Side chains at the interface of a minibinder and a metal-sensitive regulator

An arginine stood out on one helix of the target, a bacterial metal-sensitive transcriptional regulator, offering both a charged tip to pair with and a long stem to lie against. Variants of a 68-residue minibinder were compared at the site around it. All the structures and binding effects here came from computation, and none from measurement.

The target sequence: MTENASPQAENRESSHSHPHSDFDSHPHVHSEESLRRIVNRLSRLEGHIRGVKTMVSESRPCPEVLMQIAAVRGALDRVARMILDEHLSECITRASKEGNIDTELEELKAALDRFLP

The starting binder, and first running best: GKERLPPGMTPEAWVEFFIKYFAGGADLDDPDNPADLREYMDDVLEFAKERLVEEDYQDLERKKDEEL

Folding the sequences together gives this model.
């Protein structure tokens, strides 16, 4: 009875470097723009964290360092929301196509529980 | 409750810190892309709005608009 989560069956055994086709949908992202935005936000976070490392190395006062750490945490939460939004969209799409609503609902609840304490 | 900016983290210092580390050292496809940088700064400002007293948040937002 298991259904096929065949939409998730990826064709990845041939892709180790830059893919030759635009059909590489193994990560199952609904929008290439959304993926690019998420990656860019993470790249900005890398730079932000590097700045915090420098502040610590320069012995900046603890309140200043902690303020930037809190800002980094907030920005990371936003990235997690972007990722959750993509996952939600994927779950809805699969449920509407395959009719496995109970399974997709469970996956969505698990993702929400992981994000929301 | 909401808090004040630390003495050494003025709005000017904060924005200069971000520009220094986002423009000069990030591994980005396009580190000078204004839309991407603005989006990240907007995320930081949403954090600041929730944590800082209104006066400090508005000063930070004003400085960001002046520099970006």
């Amino acid at each position: 009875m298991t259904e096929n989560a065949s939409p998730q069956a990826e064709n990845r055994e041939s892709s180790h470097s830059h893919p030759h086709s635009d059909f590489d949908s193994h990560p199952h992202v609904h929008s290439e723009e959304s993926l690019r935005r998420i990656v860019n936000r993470l790249s900005r976070l890398e730079g932000h964290i590097r700045g915090v490392k420098t502040m610590v190395s320069e012995s900046r006062p603890c309140p200043e360092v902690l303020m930037q750490i809190a800002a980094v945490r907030g920005a990371l939460d936003r990235v997690a929301r972007m990722i959750l939004d993509e996952h939600l969209s994927e779950c809805i799409t699969r449920a509407s196509k395959e009719g496995n609503i109970d399974t997709e609902l469970e996956e969505l609840k698990a993702a929400l529980d992981r994000f929301l304490p | 409750g909401k808090e004040r900016l630390p003495p050494g983290m003025t709005p000017e210092a904060w924005v200069e810190f971000f520009i220094k580390y986002f423009a000069g050292g990030a591994d980005l496809d396009d580190p000078d892309n204004p839309a991407d940088l603005r989006e990240y700064m907007d995320d930081v400002l949403e954090f600041a709005k929730e944590r800082l007293v209104e006066e400090d948040y508005q000063d930070l937002e004003r400085k960001k608009d002046e520099e970006l």

The first trial was F22Y, in a binder loop. Phe22 lay against the target's Gly47 and His48, and its backbone hydrogen-bonded to that arginine, Arg44. The F22Y variant was predicted to bind much like the running best, and was set aside. The tyrosine formed hydrogen bonds to target His48 and Gln68, but binder Trp14 lost its own to Gln68, perhaps an even exchange.

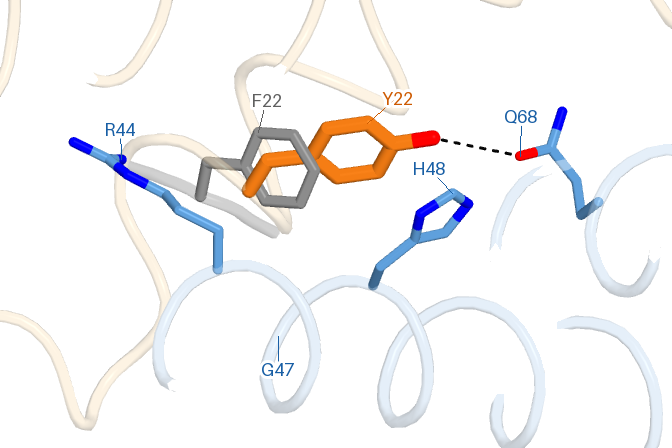
F22Y beside target Arg44, Gly47, His48 and Gln68, with the old side chain gray, the new one orange and the target blue. These views use one predicted model apiece and draw its polar contacts as dashes; the text goes by what most predictions agree on, which may be fewer bonds.

Next came G8Y, at a loop glycine whose backbone bonded to target Arg60 and Glu64. If G8Y were made, binding would be expected to suffer severely. No reliable bound arrangement emerged. Possibly this loop needed glycine's small size or backbone freedom.

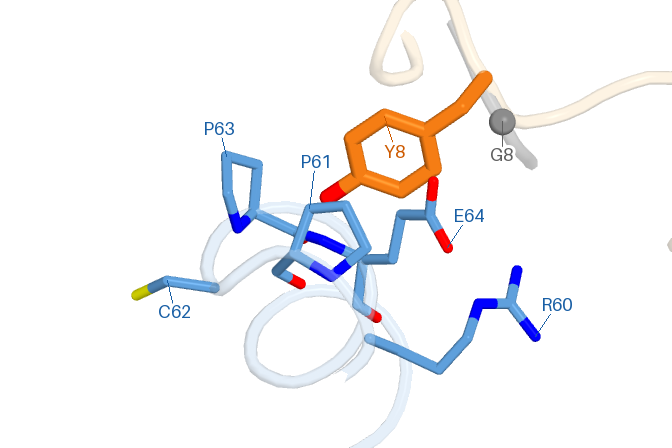
G8Y overlaid on the earlier pose, near target Arg60, Pro63 and Glu64.

F47Q changed a ring on the binder's second helix that rested on target Met67, Ala70 and Ala71. As modelled, the variant engaged the target far less strongly than the running best did, and could not be placed with confidence. A polar amide probably suited this nonpolar patch poorly.

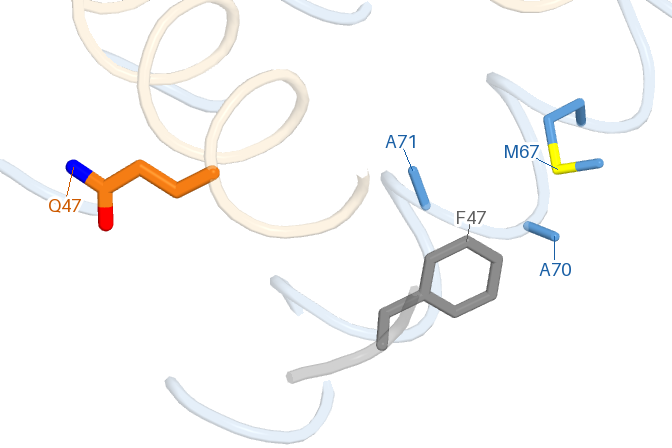
F47Q overlaid on the earlier pose, near target Met67, Ala70 and Ala71.

G25N+F47V changed the same ring, along with a loop glycine that had no steady contact. This variant was about level with the running best in predicted binding, and was not kept. Val47 still met target Ala70 and Ala71, binder Val44 and Arg51 joined it there, and Asn25 only grazed target Ser43 and Arg50. A smaller nonpolar group apparently could serve this patch.

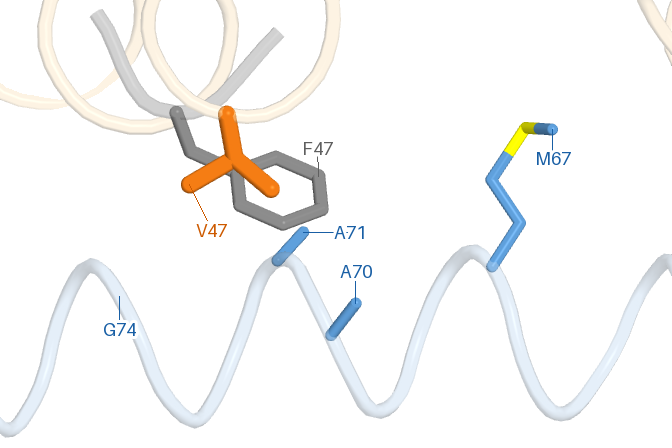
F47V with target Met67, Ala70, Ala71 and Gly74.

W14I replaced a first-helix tryptophan that leaned on target Met67 and Gln68 and hydrogen-bonded to the latter. With this mutation, the prediction went, binding would be badly compromised. The binder's position became uncertain. Since other variants lost that hydrogen bond harmlessly, the missing bulk was the likelier cause.

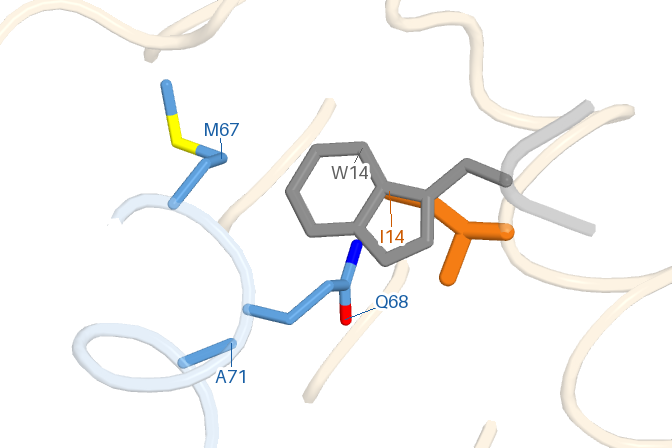
W14I overlaid on the earlier pose, near target Met67, Gln68 and Ala71.

M9F+D43R altered a loop methionine touching target Glu64 and a second-helix aspartate salt-bridged to target Arg41 and Arg78. The variant was computed to engage the target far less strongly than the running best, with no dependable complex. An arginine facing two arginines plausibly brought repulsion, though neither mutation was tested alone.

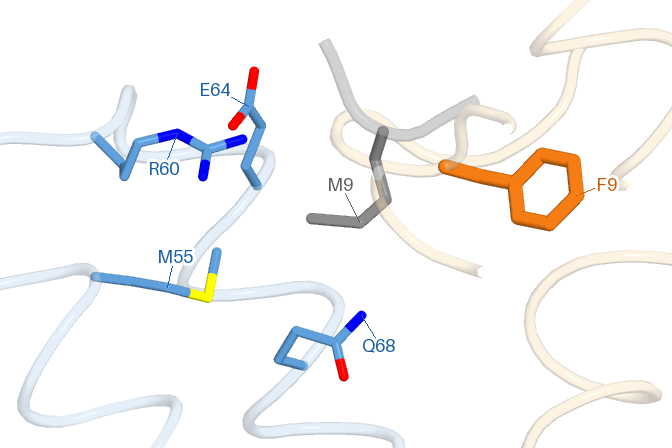
M9F overlaid on the earlier pose, near target Met55, Arg60, Glu64 and Gln68.

Y40D removed a second-helix tyrosine nestled among target Arg44, Leu45, His48 and Ala75, with a hydrogen bond to His48. Predicted binding hardly differed from that of the running best, so the tyrosine stayed. Asp40 formed salt bridges with target Arg37, Arg41 and Arg44, while binder Asp36 lost its bridge to Arg44. Charge pairing may have made up for lost packing.

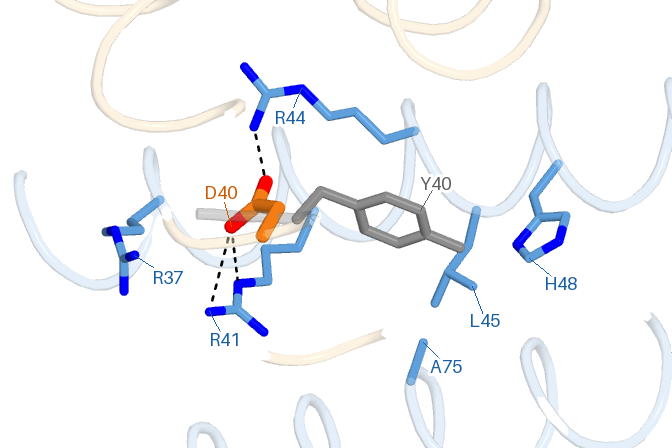
Y40D among target Arg37, Arg41, Arg44 and His48.

G8Y+Y21H combined the earlier glycine mutation with one on the first helix, where Tyr21 covered target Gly51 and Thr54 and hydrogen-bonded to the threonine. If both were made, binding would be expected to fall sharply. The new contacts could not be established. G8Y had done similar damage alone, so the histidine's part remained unknown.

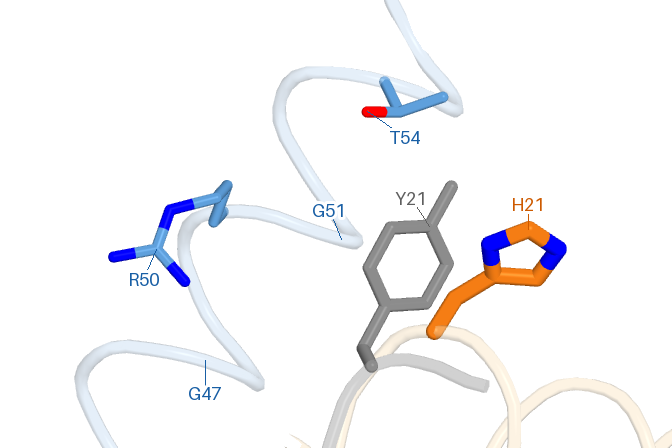
Y21H near target Gly47, Arg50, Gly51 and Thr54.

L37V shortened a second-helix leucine lying along target Arg44. The modelled variant engaged the target about as strongly as the running best, which was still the starting design. Valine kept the contact, suggesting that leucine's extra length was dispensable.

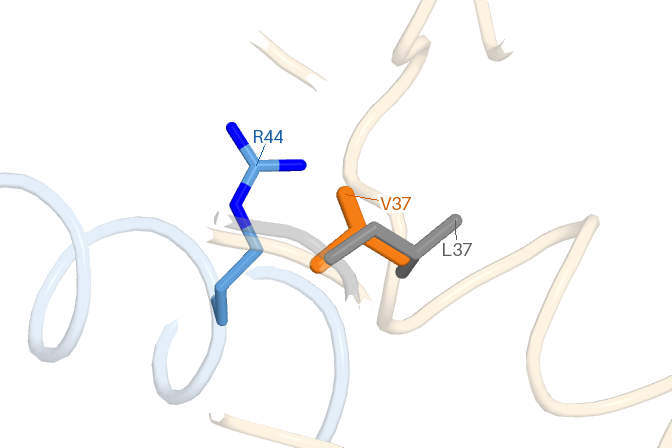
L37V beside target Arg44.

F22A removed the loop ring that lay against target Gly47 and His48. The F22A variant was predicted to be a stronger binder, and became the running best. Ala22 gave up that packing but kept the backbone bond to target Arg44, and binder Met9 reached target Gln68. The loop may have settled more easily without a ring, although the contacts did not explain the gain.

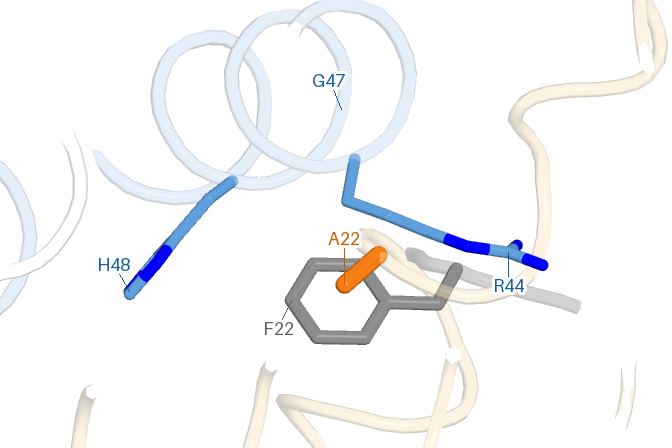
F22A with target Arg44, Gly47 and His48.

A48Y enlarged a second-helix alanine that had no lasting contact with the target. If A48Y were made, binding would be expected to improve, and it was carried forward with F22A. Tyr48 settled against target Met67 and Ala71 and hydrogen-bonded to the Met67 backbone, while binder Glu3 and Trp14 let go of that methionine. The ring probably filled space that alanine could not reach.

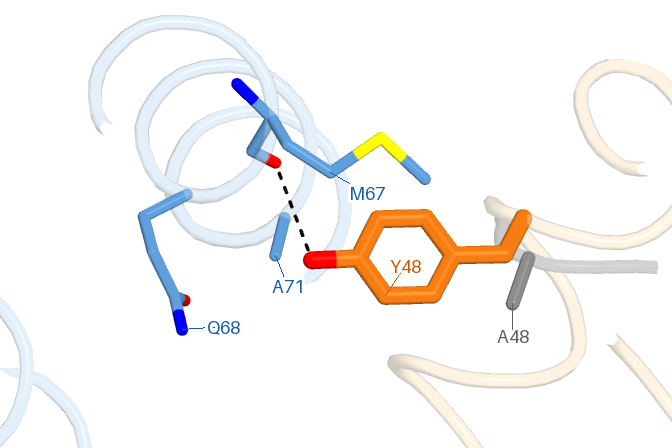
A48Y with target Met67, Gln68 and Ala71.

In G25N+L37E, the original loop glycine brushed target Ser43 and Gly47, and the leucine lay along target Arg44. The variant engaged the target far less strongly, by prediction, than the running best did. Yet Asn25 bonded to the backbone of target Ser43 and Glu37 still touched Arg44, so the contacts offered no explanation. The earlier tolerance of G25N, in a different setting, cast some suspicion on the glutamate.

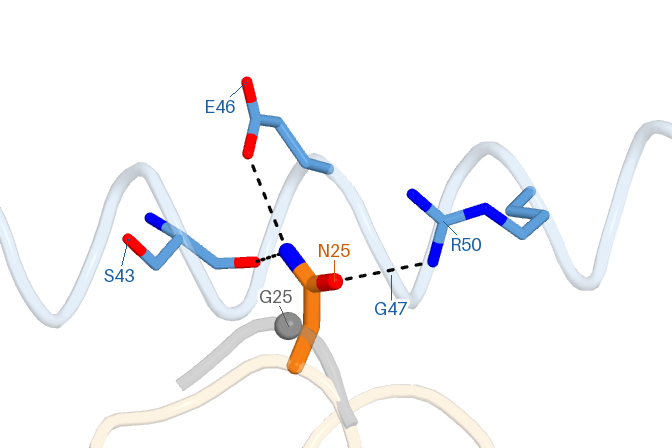
G25N near target Ser43, Glu46, Gly47 and Arg50.

Y21F+R51S took the hydroxyl from the tyrosine over target Gly51 and Thr54, and shortened a second-helix arginine that skimmed target Met67 and Ala70. This variant was computed to be a much weaker binder than the running best. It yielded no trustworthy pose, and the blame could not be divided between the mutations.

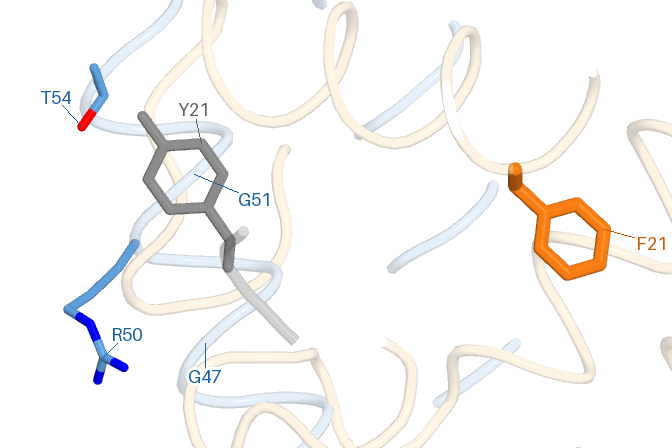
Y21F overlaid on the earlier pose, near target Gly47, Arg50, Gly51 and Thr54.

D27E+L37F changed a loop aspartate in faint contact with target Asn40 and Ser43, and again the leucine on target Arg44. With both made, modelled binding would be essentially untouched, so neither was kept. The Glu27 backbone bonded to target Ser43, and Phe37 stayed against Arg44, whose stem seemed to accept nonpolar partners of several sizes.

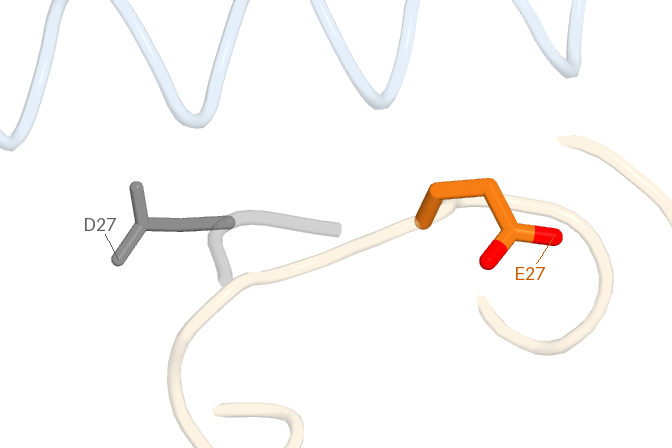
D27E with the old binder laid onto the new pose and no target residue close enough to draw.

Y21K put a lysine in place of the ring covering target Gly51 and Thr54. The variant was predicted to engage the target about as strongly as the running best, and was not adopted. Lys21 formed a salt bridge with target Glu58, which may have offset the lost ring contacts.

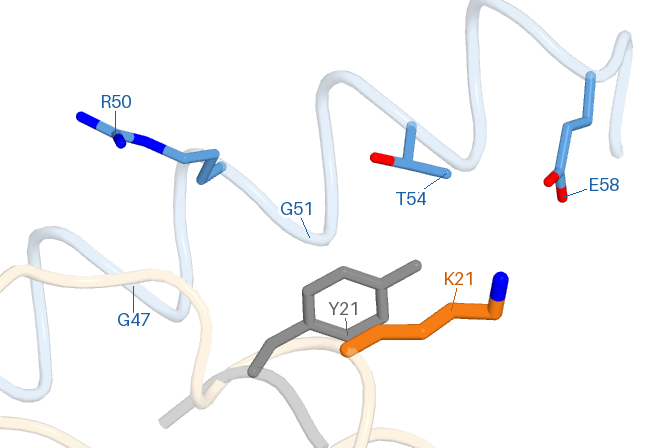
Y21K with target Gly51, Thr54 and Glu58.

F18Y+F47V changed a first-helix ring touching target His48 and the second-helix ring that by now rested on target Gly74. The variant was a stronger predicted binder than the running best, and replaced it. Tyr18 lay against target His48 and Gln68 and hydrogen-bonded to both, while Val47 met target Ala70 and Gly74. The new bonds and a snugger fit could each have helped, but neither mutation was isolated.

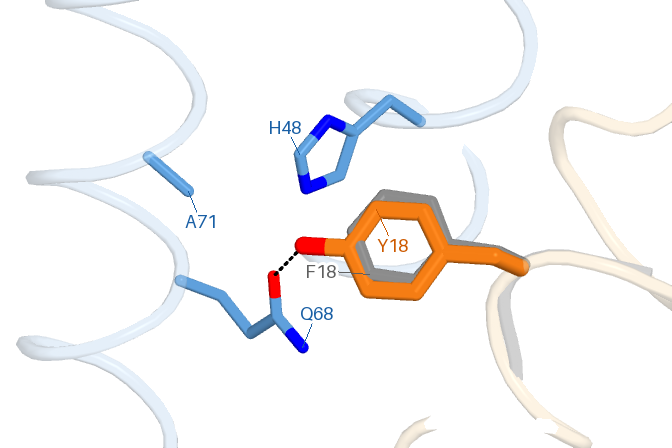
F18Y with target His48, Gln68 and Ala71.

The best design overall carried F18Y+F22A+F47V+A48Y. It was predicted to bind far more strongly than the start, with a confidently modelled interface.

Its sequence: GKERLPPGMTPEAWVEFYIKYAAGGADLDDPDNPADLREYMDDVLEVYKERLVEEDYQDLERKKDEEL

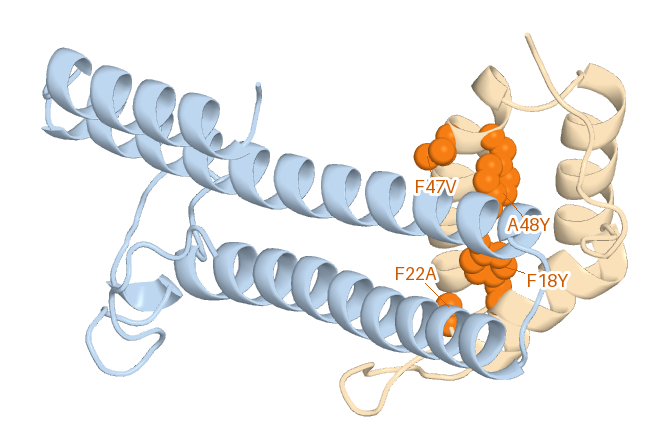
The whole final complex, with the target pale blue, the binder pale orange and the side chains that differ from the start as orange spheres.

Taken together, the predictions favored a binder that met the target's arginines with acids: Asp36 for Arg44, Glu39 for Arg37, and Asp43 for Arg41 and Arg78. Around target His48 they favored the aromatic binder residues Phe17, Tyr18 and Tyr40, although aspartate was tolerated at position 40. Binder position 22 did best with a small side chain, its backbone holding target Arg44. The target's nonpolar patch from Met67 to Gly74 suited a hydrophobic residue at binder position 47 and a tyrosine at 48.

The predictions also favored keeping the binder's Gly8 and Trp14, and a nonpolar residue at 37. They argued against a bulky ring at 8, a smaller aliphatic group at 14 and a polar amide at 47. Less certainly, because these came only in paired mutations, they argued against arginine at 43 and glutamate at 37.